Q: The target is a bacterial WGR domain-containing protein, with the sequence: MARVHVIDSVFKEYPSKWKLCFQWCLYDYENGKSDKGFRFIWKTPEGKLQAARGQARIPDIDAIHELTEQAKKAGWAYKGDEKTI

The starting minibinder is: EEPLGYSHREIGRLRVYELRRSLFEDLYAFFERNRDPYDEDGFSLGIFEREIDGEDFVVIFIARRDRIRAYAVREEDFDFDVIVEIVRFFLRER

Here is the predicted structure of the unmutated complex.
Amino acid sequence: MARVHVIDSVFKEYPSKWKLCFQWCLYDYENGKSDKGFRFIWKTPEGKLQAARGQARIPDIDAIHELTEQAKKAGWAYKGDEKTI
Amino acid sequence: EEPLGYSHREIGRLRVYELRRSLFEDLYAFFERNRDPYDEDGFSLGIFEREIDGEDFVVIFIARRDRIRAYAVREEDFDFDVIVEIVRFFLRER
Repeated sequence: MARVHVIDSVFKEYPSKWKLCFQWCLYDYENGKSDKGFRFIWKTPEGKLQAARGQARIPDIDAIHELTEQAKKAGWAYKGDEKTI
Repeated sequence: EEPLGYSHREIGRLRVYELRRSLFEDLYAFFERNRDPYDEDGFSLGIFEREIDGEDFVVIFIARRDRIRAYAVREEDFDFDVIVEIVRFFLRER
């Protein structure tokens, strides 16, 4: 079973108290290989991650826009030419 | 000029490659295993950094209902706004 390690996370909270999270991840596969990446994932009002590994149901594109802007403000290194490994 | 063996397209000023399942079965399988198969509204995204043919790419998987697409851009061309652009393109396709 692959594991997902969360490097950093930003979120948007809805009136229902559900949070849509955008997370910077390391996907750690069973065979000693890995990929870096990003995912959208829901967190319940009680603070538990819903069991989706990069497959969160995203309600609309505005949510993506808001969360990616938060990631930029949080200083995530993924900015084209300025990217590190 | 197709480093991935695919045709590319332009989305705005961005060169985007559409990946075929036969060449990326591991990522397709990983993404599909973790998607919600009963999504009536909304869509699913998975984003992976992957070296392909000696070059670094960012691969963006998008799925809605029975449609799944994988788009790749060279890593030096990627920023977070690219995600929004590719999602808009996907949603305009039926």

A: All structures and binding effects here come from computation, not measurement.

Q: What do the binder substitutions R33E and L45P do? R33 has no lasting target contact, while L45, on strand 3, rests against the target's F40, I58 and I64.

A: The modelled interaction gets weaker. E33 stays free, and P45 keeps only F40. Proline probably covers less of this hydrophobic patch and suits a strand poorly. The starting design remains the template.

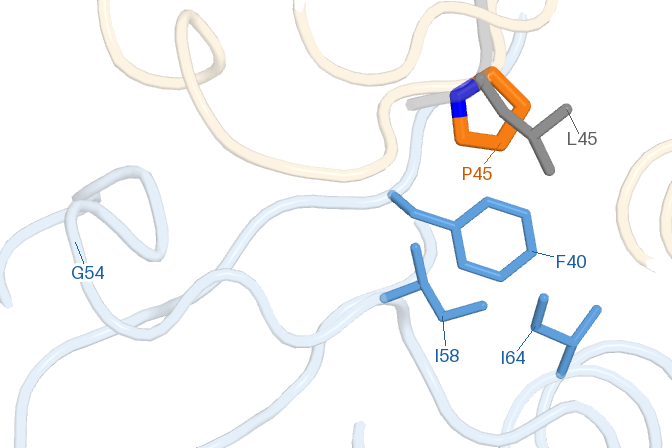
L45P beside target F40, I58 and I64, with the old side chain gray, the new one orange and target residues blue. Only one of the repeated predictions is pictured each time, with dashes for its possible hydrogen bonds; some don't hold up in repeat predictions, and the text doesn't count them.

Q: What about L4A and V82A, in a loop and helix 2? Neither position steadily touches the target.

A: They are predicted to improve binding, and this variant becomes the template. Neither alanine makes contact, but binder D36 and Y38 gain backbone hydrogen bonds with target Q55 and R57. Any effect seems indirect.

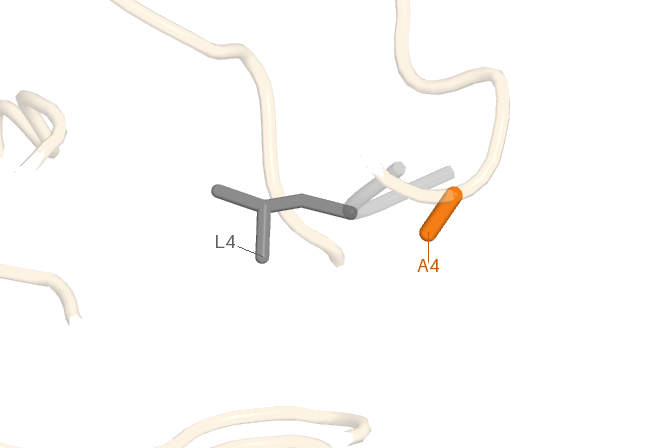
L4A, with the old binder overlaid on the new pose and no target residue close enough to draw.

Q: Next come F48I and E75P. F48 leans on target Y27, and E75 lies against target Y78 and hydrogen-bonds to it.

A: This variant is inferior by the score. I48 touches target Y27 and D35, but P75 loses Y78, and binder D36 loses its bond to target Q55. Either substitution could be responsible.

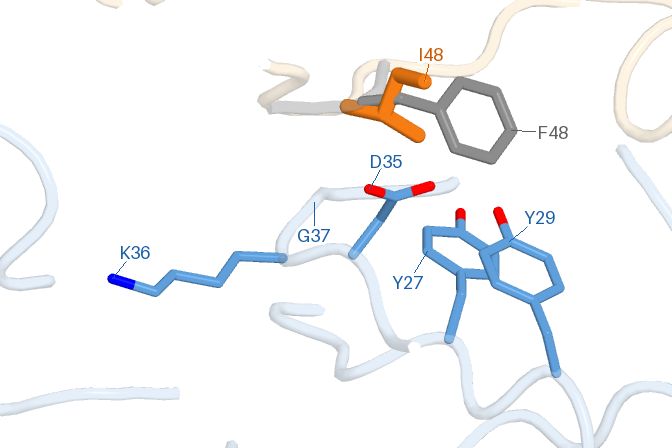
F48I near target Y27, Y29 and D35.

Q: And L45Q with D77N? In this template L45 contacts target F40 and I58, while D77 has no regular partner.

A: The modelled interaction gets far weaker, and the binder cannot be placed reliably. A polar amide on that hydrophobic patch is the likelier cause.

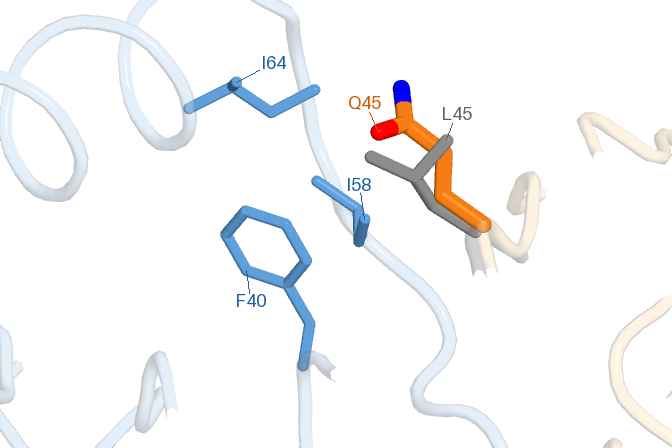
L45Q overlaid on the earlier pose, with target F40, I58 and I64.

Q: How do D41E and E75A fare? D41 grazes target R57 and P59, and E75 bonds to target Y78.

A: Predicted binding is about the same, so the template stays. Neither new residue holds a contact, and binder Y38 loses its bond to target R57. Binder D79 now meets target Y78, perhaps making up for E75.

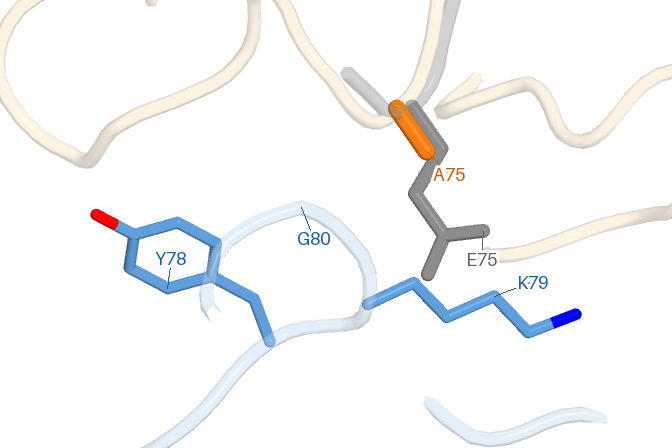
E75A near target Y78, K79 and G80.

Q: What happens with F43I and E49F? F43 touches target I58, D60 and I64, and E49 touches target K36 and Y78, hydrogen-bonding to the latter. Their backbones pair with I58 and K36, respectively.

A: The modelled interaction gets stronger, giving a new template. Both backbone pairings survive. I43's side chain keeps only target D60, but F49 spreads over target K36, G37, F38 and Y78, and binder L45 regains target I64. The ring's wider nonpolar coverage may explain the gain.

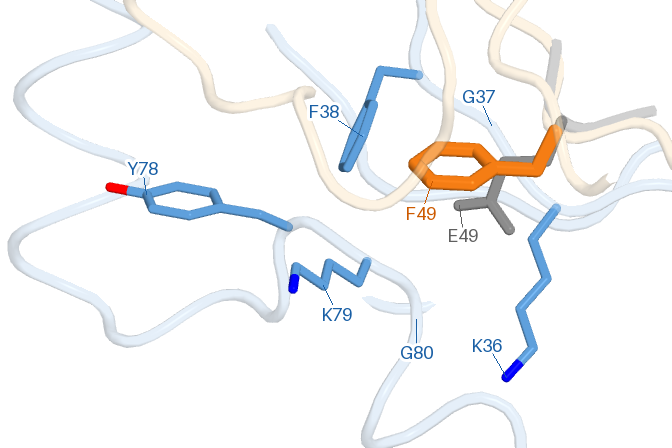
E49F against target K36, G37, F38 and Y78.

Q: E76Y and D79M replace loop residues that only brush target K79 and Y78, respectively. What follows?

A: They are predicted to impair binding. Y76 finds no partner and M79 remains marginal, while binder D36 and L45 lose contact with target R57 and I64. The larger side chains apparently gain nothing to offset this.

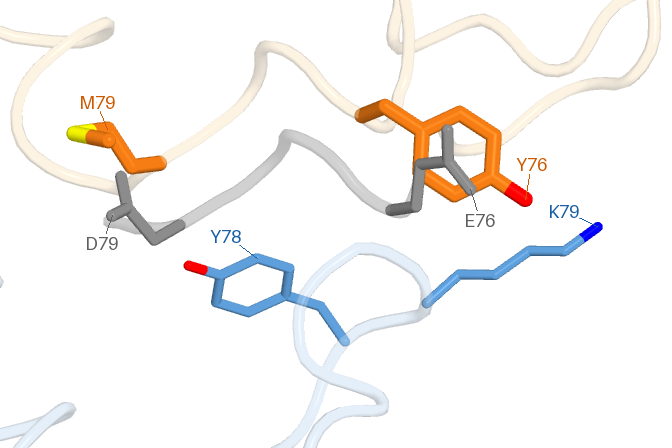
E76Y and D79M near target Y78 and K79.

Q: What of G46K and D79L? G46 skims target F38, and D79 skims target Y78.

A: The variant is about level by the score and is not kept. K46 hydrogen-bonds to the backbone of target G54, L79 meets target G80, and binder S44 meets target Q55. These extra contacts bring no clear benefit.

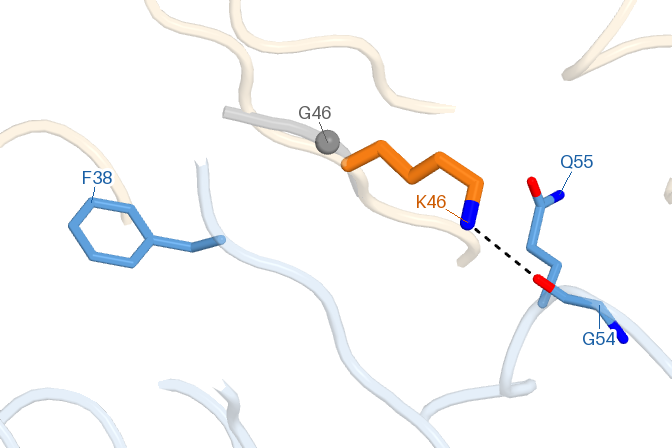
G46K near target F38, G54 and Q55.

Q: How about E40G and S44Q? E40 lightly touches target R57, and S44 target A56.

A: This pair is superior by the score and enters the template. G40 forms a backbone hydrogen bond to target R57, and Q44 lies against the same arginine. Glycine's flexibility and glutamine's reach may both help.

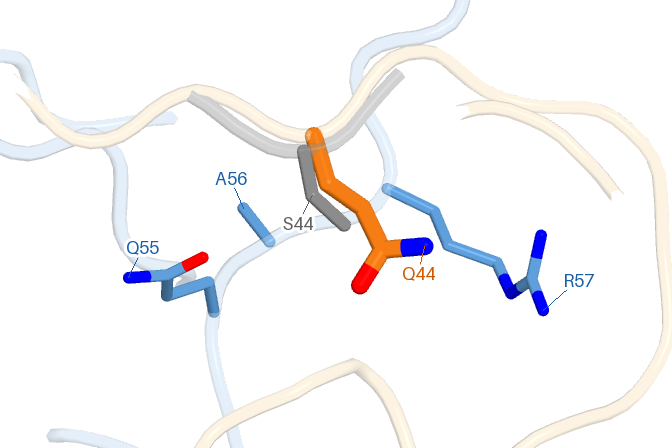
S44Q beside target Q55, A56 and R57.

Q: Consider R35H, I47H, F80R and R88M together. R35 grazes target R53 to Q55, I47 pairs with and rests on target F38, and R88 touches target I61. F80 sits among target F22, F38, T68, A71, K72, W76 and Y78.

A: Predicted binding is greatly impaired, and no dependable complex emerges. Putting a charge into F80's largely hydrophobic pocket is a plausible cause, though any of these substitutions could contribute.

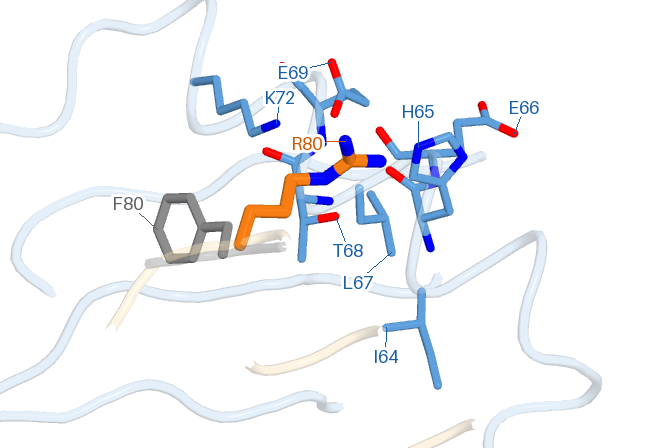
F80R overlaid on the earlier pose, near target H65, T68, E69 and K72.

Q: What do F30E and V84L change? F30, on helix 1, contacts target Y27, and V84, on helix 2, contacts target I61 and H65.

A: The modelled interaction weakens. E30 trades Y27 for a hydrogen bond to target A2's backbone. L84 adds target I64, while binder I43 loses target D60 and I64. Lost aromatic contact or crowding by leucine could explain it.

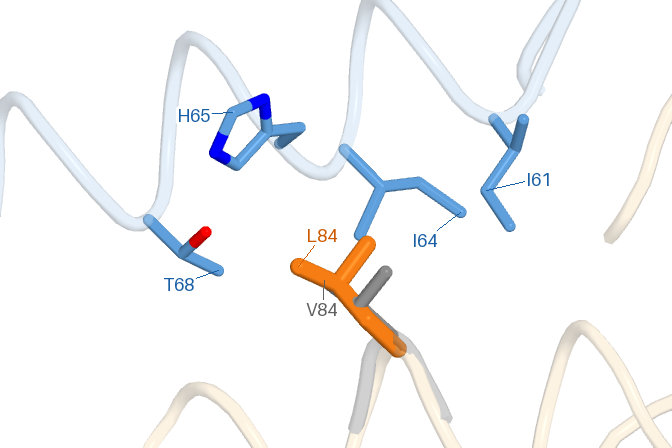
V84L against target I61, I64 and H65.

Q: And F48W with F49A? F48 rests on target Y27, and F49 covers target K36, G37, F38 and Y78.

A: The result is inferior by the score. W48 adds target D35, but A49 retains only Y78 and the backbone pairing with K36. Binder Q44 also leaves target R57. Alanine is probably too small to cover this surface.

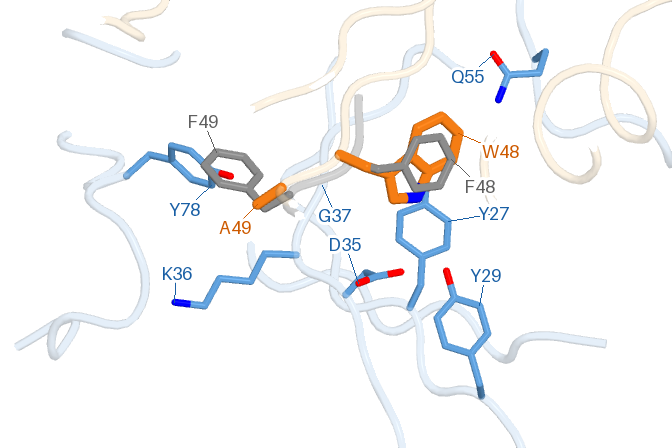
F49A and F48W near target Y27, D35, K36 and Y78.

Q: What comes of L27M and F48Y? L27 brushes target Y29 and D35, and F48 contacts target Y27.

A: Binding is predicted to be impaired. M27 has no stable contact, and Y48 hydrogen-bonds to target Q55 instead of resting on Y27. Binder F30 also loses Y27, and binder I47 loses its pairing with target F38. The new hydroxyl may pull the strand out of place.

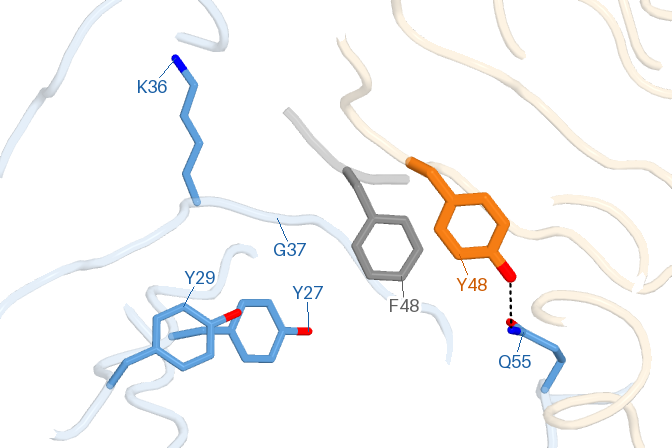
F48Y near target Y27, Y29 and Q55.

Q: Now take I43M and E76W. I43 pairs with target I58's backbone and touches target D60 and I64, while E76 grazes target K79.

A: The modelled interaction hardly changes, and the template stands. M43 keeps those contacts and adds side-chain contact with I58, while W76 only grazes K79. Position 43 seems to tolerate different hydrophobic shapes.

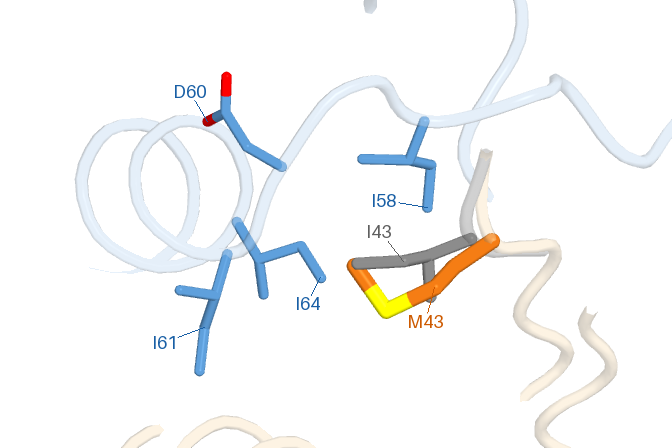
I43M beside target I58, D60 and I64.

Q: What about L45Y and I47V? L45 contacts target F40, I58 and I64, and I47 holds target F38 through backbone and side chain.

A: This variant is far inferior by the score. V47 keeps its contacts, but Y45 loses I58. Binder F31 and N34 let go of target Q55, and binder D36 of target R57. Tyrosine may fit the leucine site poorly and shift the binder.

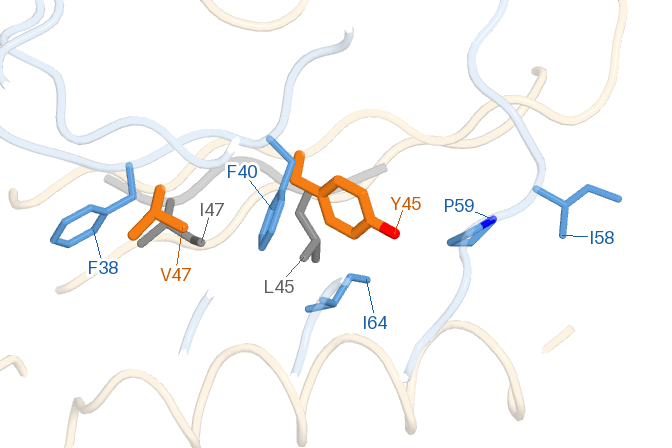
L45Y and I47V against target F38, F40, I58 and I64.

Q: How do E2D, F49M, E75R and E76R do? E2 is free, and F49 covers target K36, G37, F38 and Y78. E75 skims target K79 and G80, and E76 skims K79.

A: Together they are predicted to improve binding, so the template takes them all. D2 stays free. M49 keeps target K36 and F38 and reaches target I85. The backbones of binder R75, R76 and F78 hydrogen-bond to target K83, and R75 also bonds to I85's backbone. Binder F78 and F80 exchange target Y78 for I85. Holding the target's C-terminal tail probably helps, though no single substitution can be credited.

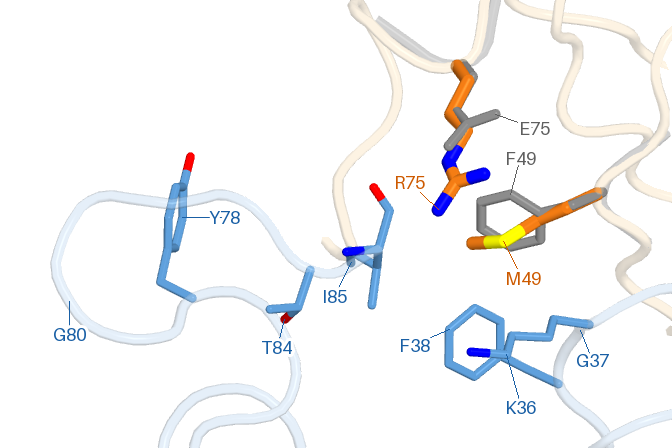
F49M and E75R near target K36, F38, T84 and I85.

Q: What happens with I47M and F80M? I47 pairs with target F38, and F80 fills the pocket that now includes target W76, A77 and I85.

A: The modelled interaction becomes much weaker. M47 touches target F38 and F40 but loses the backbone pairing. M80 misses W76, A77 and I85, and binder R75 and F78 lose their bonds to the tail. Flexible methionines seem poor replacements for a strand-favoring isoleucine and a pocket-filling ring.

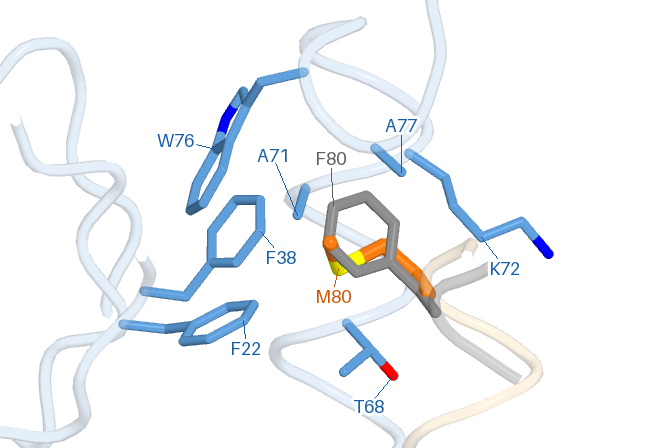
F80M among target F22, F38, T68, K72 and W76.

Q: And A4L with G40E, which restore starting residues? A4 has no steady contact, and G40 now only brushes target R57.

A: They are predicted to impair binding. L4 stays free, and although binder E40 and D36 form salt bridges with target R57, binder M49 and R75 lose hold of the tail. The contacts do not explain that distant loss.

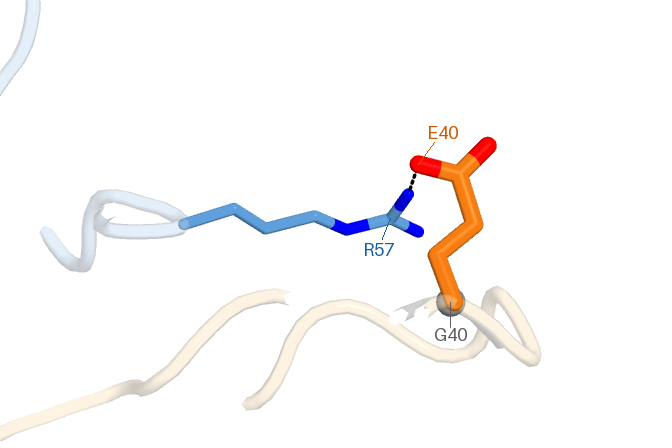
G40E beside target R57.

Q: Which design comes out best overall?

A: The template carrying E2D, L4A, E40G, F43I, S44Q, E49M, E75R, E76R and V82A is far superior to the start by the score, with a confidently predicted interface. Its sequence is: EDPAGYSHREIGRLRVYELRRSLFEDLYAFFERNRDPYDGDGIQLGIFMREIDGEDFVVIFIARRDRIRAYAVRRRDFDFDAIVEIVRFFLRER

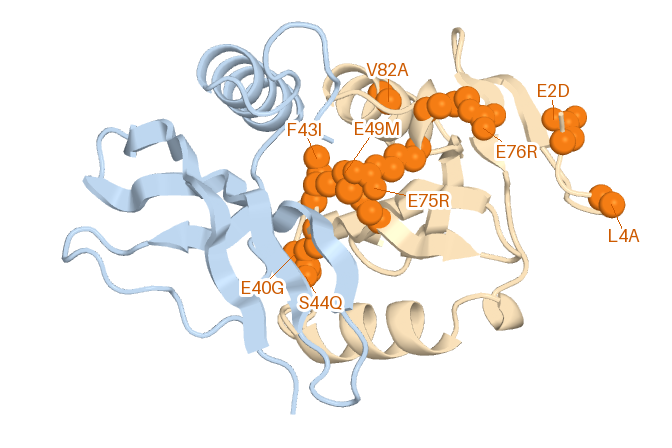
The final complex, with the target pale blue, the binder pale orange and side chains that differ from the start as orange spheres.

Q: What does this target want from a binder?

A: The predictions favor backbone pairing from binder positions 43, 47 and 49 to target I58, F38 and K36, backed by hydrophobic side chains. That means leucine at 45 on target F40, I58 and I64, isoleucine at 47, and a sizeable nonpolar residue at 49, while 43 is more forgiving.

They also favor binder F80 in the pocket around target F22, F38 and W76, binder V84 against target I61 and H65, and phenylalanines at 30 and 48 on target Y27. At the edges, the preferred design has G40 and Q44 beside target R57, and arginines at 75 and 76 by the target's tail.

Since substitutions came in groups, individual preferences are inferences. The predictions argue against proline, glutamine or tyrosine at 45, alanine at 49, replacing I47 or F80, and adding polar contacts at the cost of backbone pairing or hydrophobic coverage.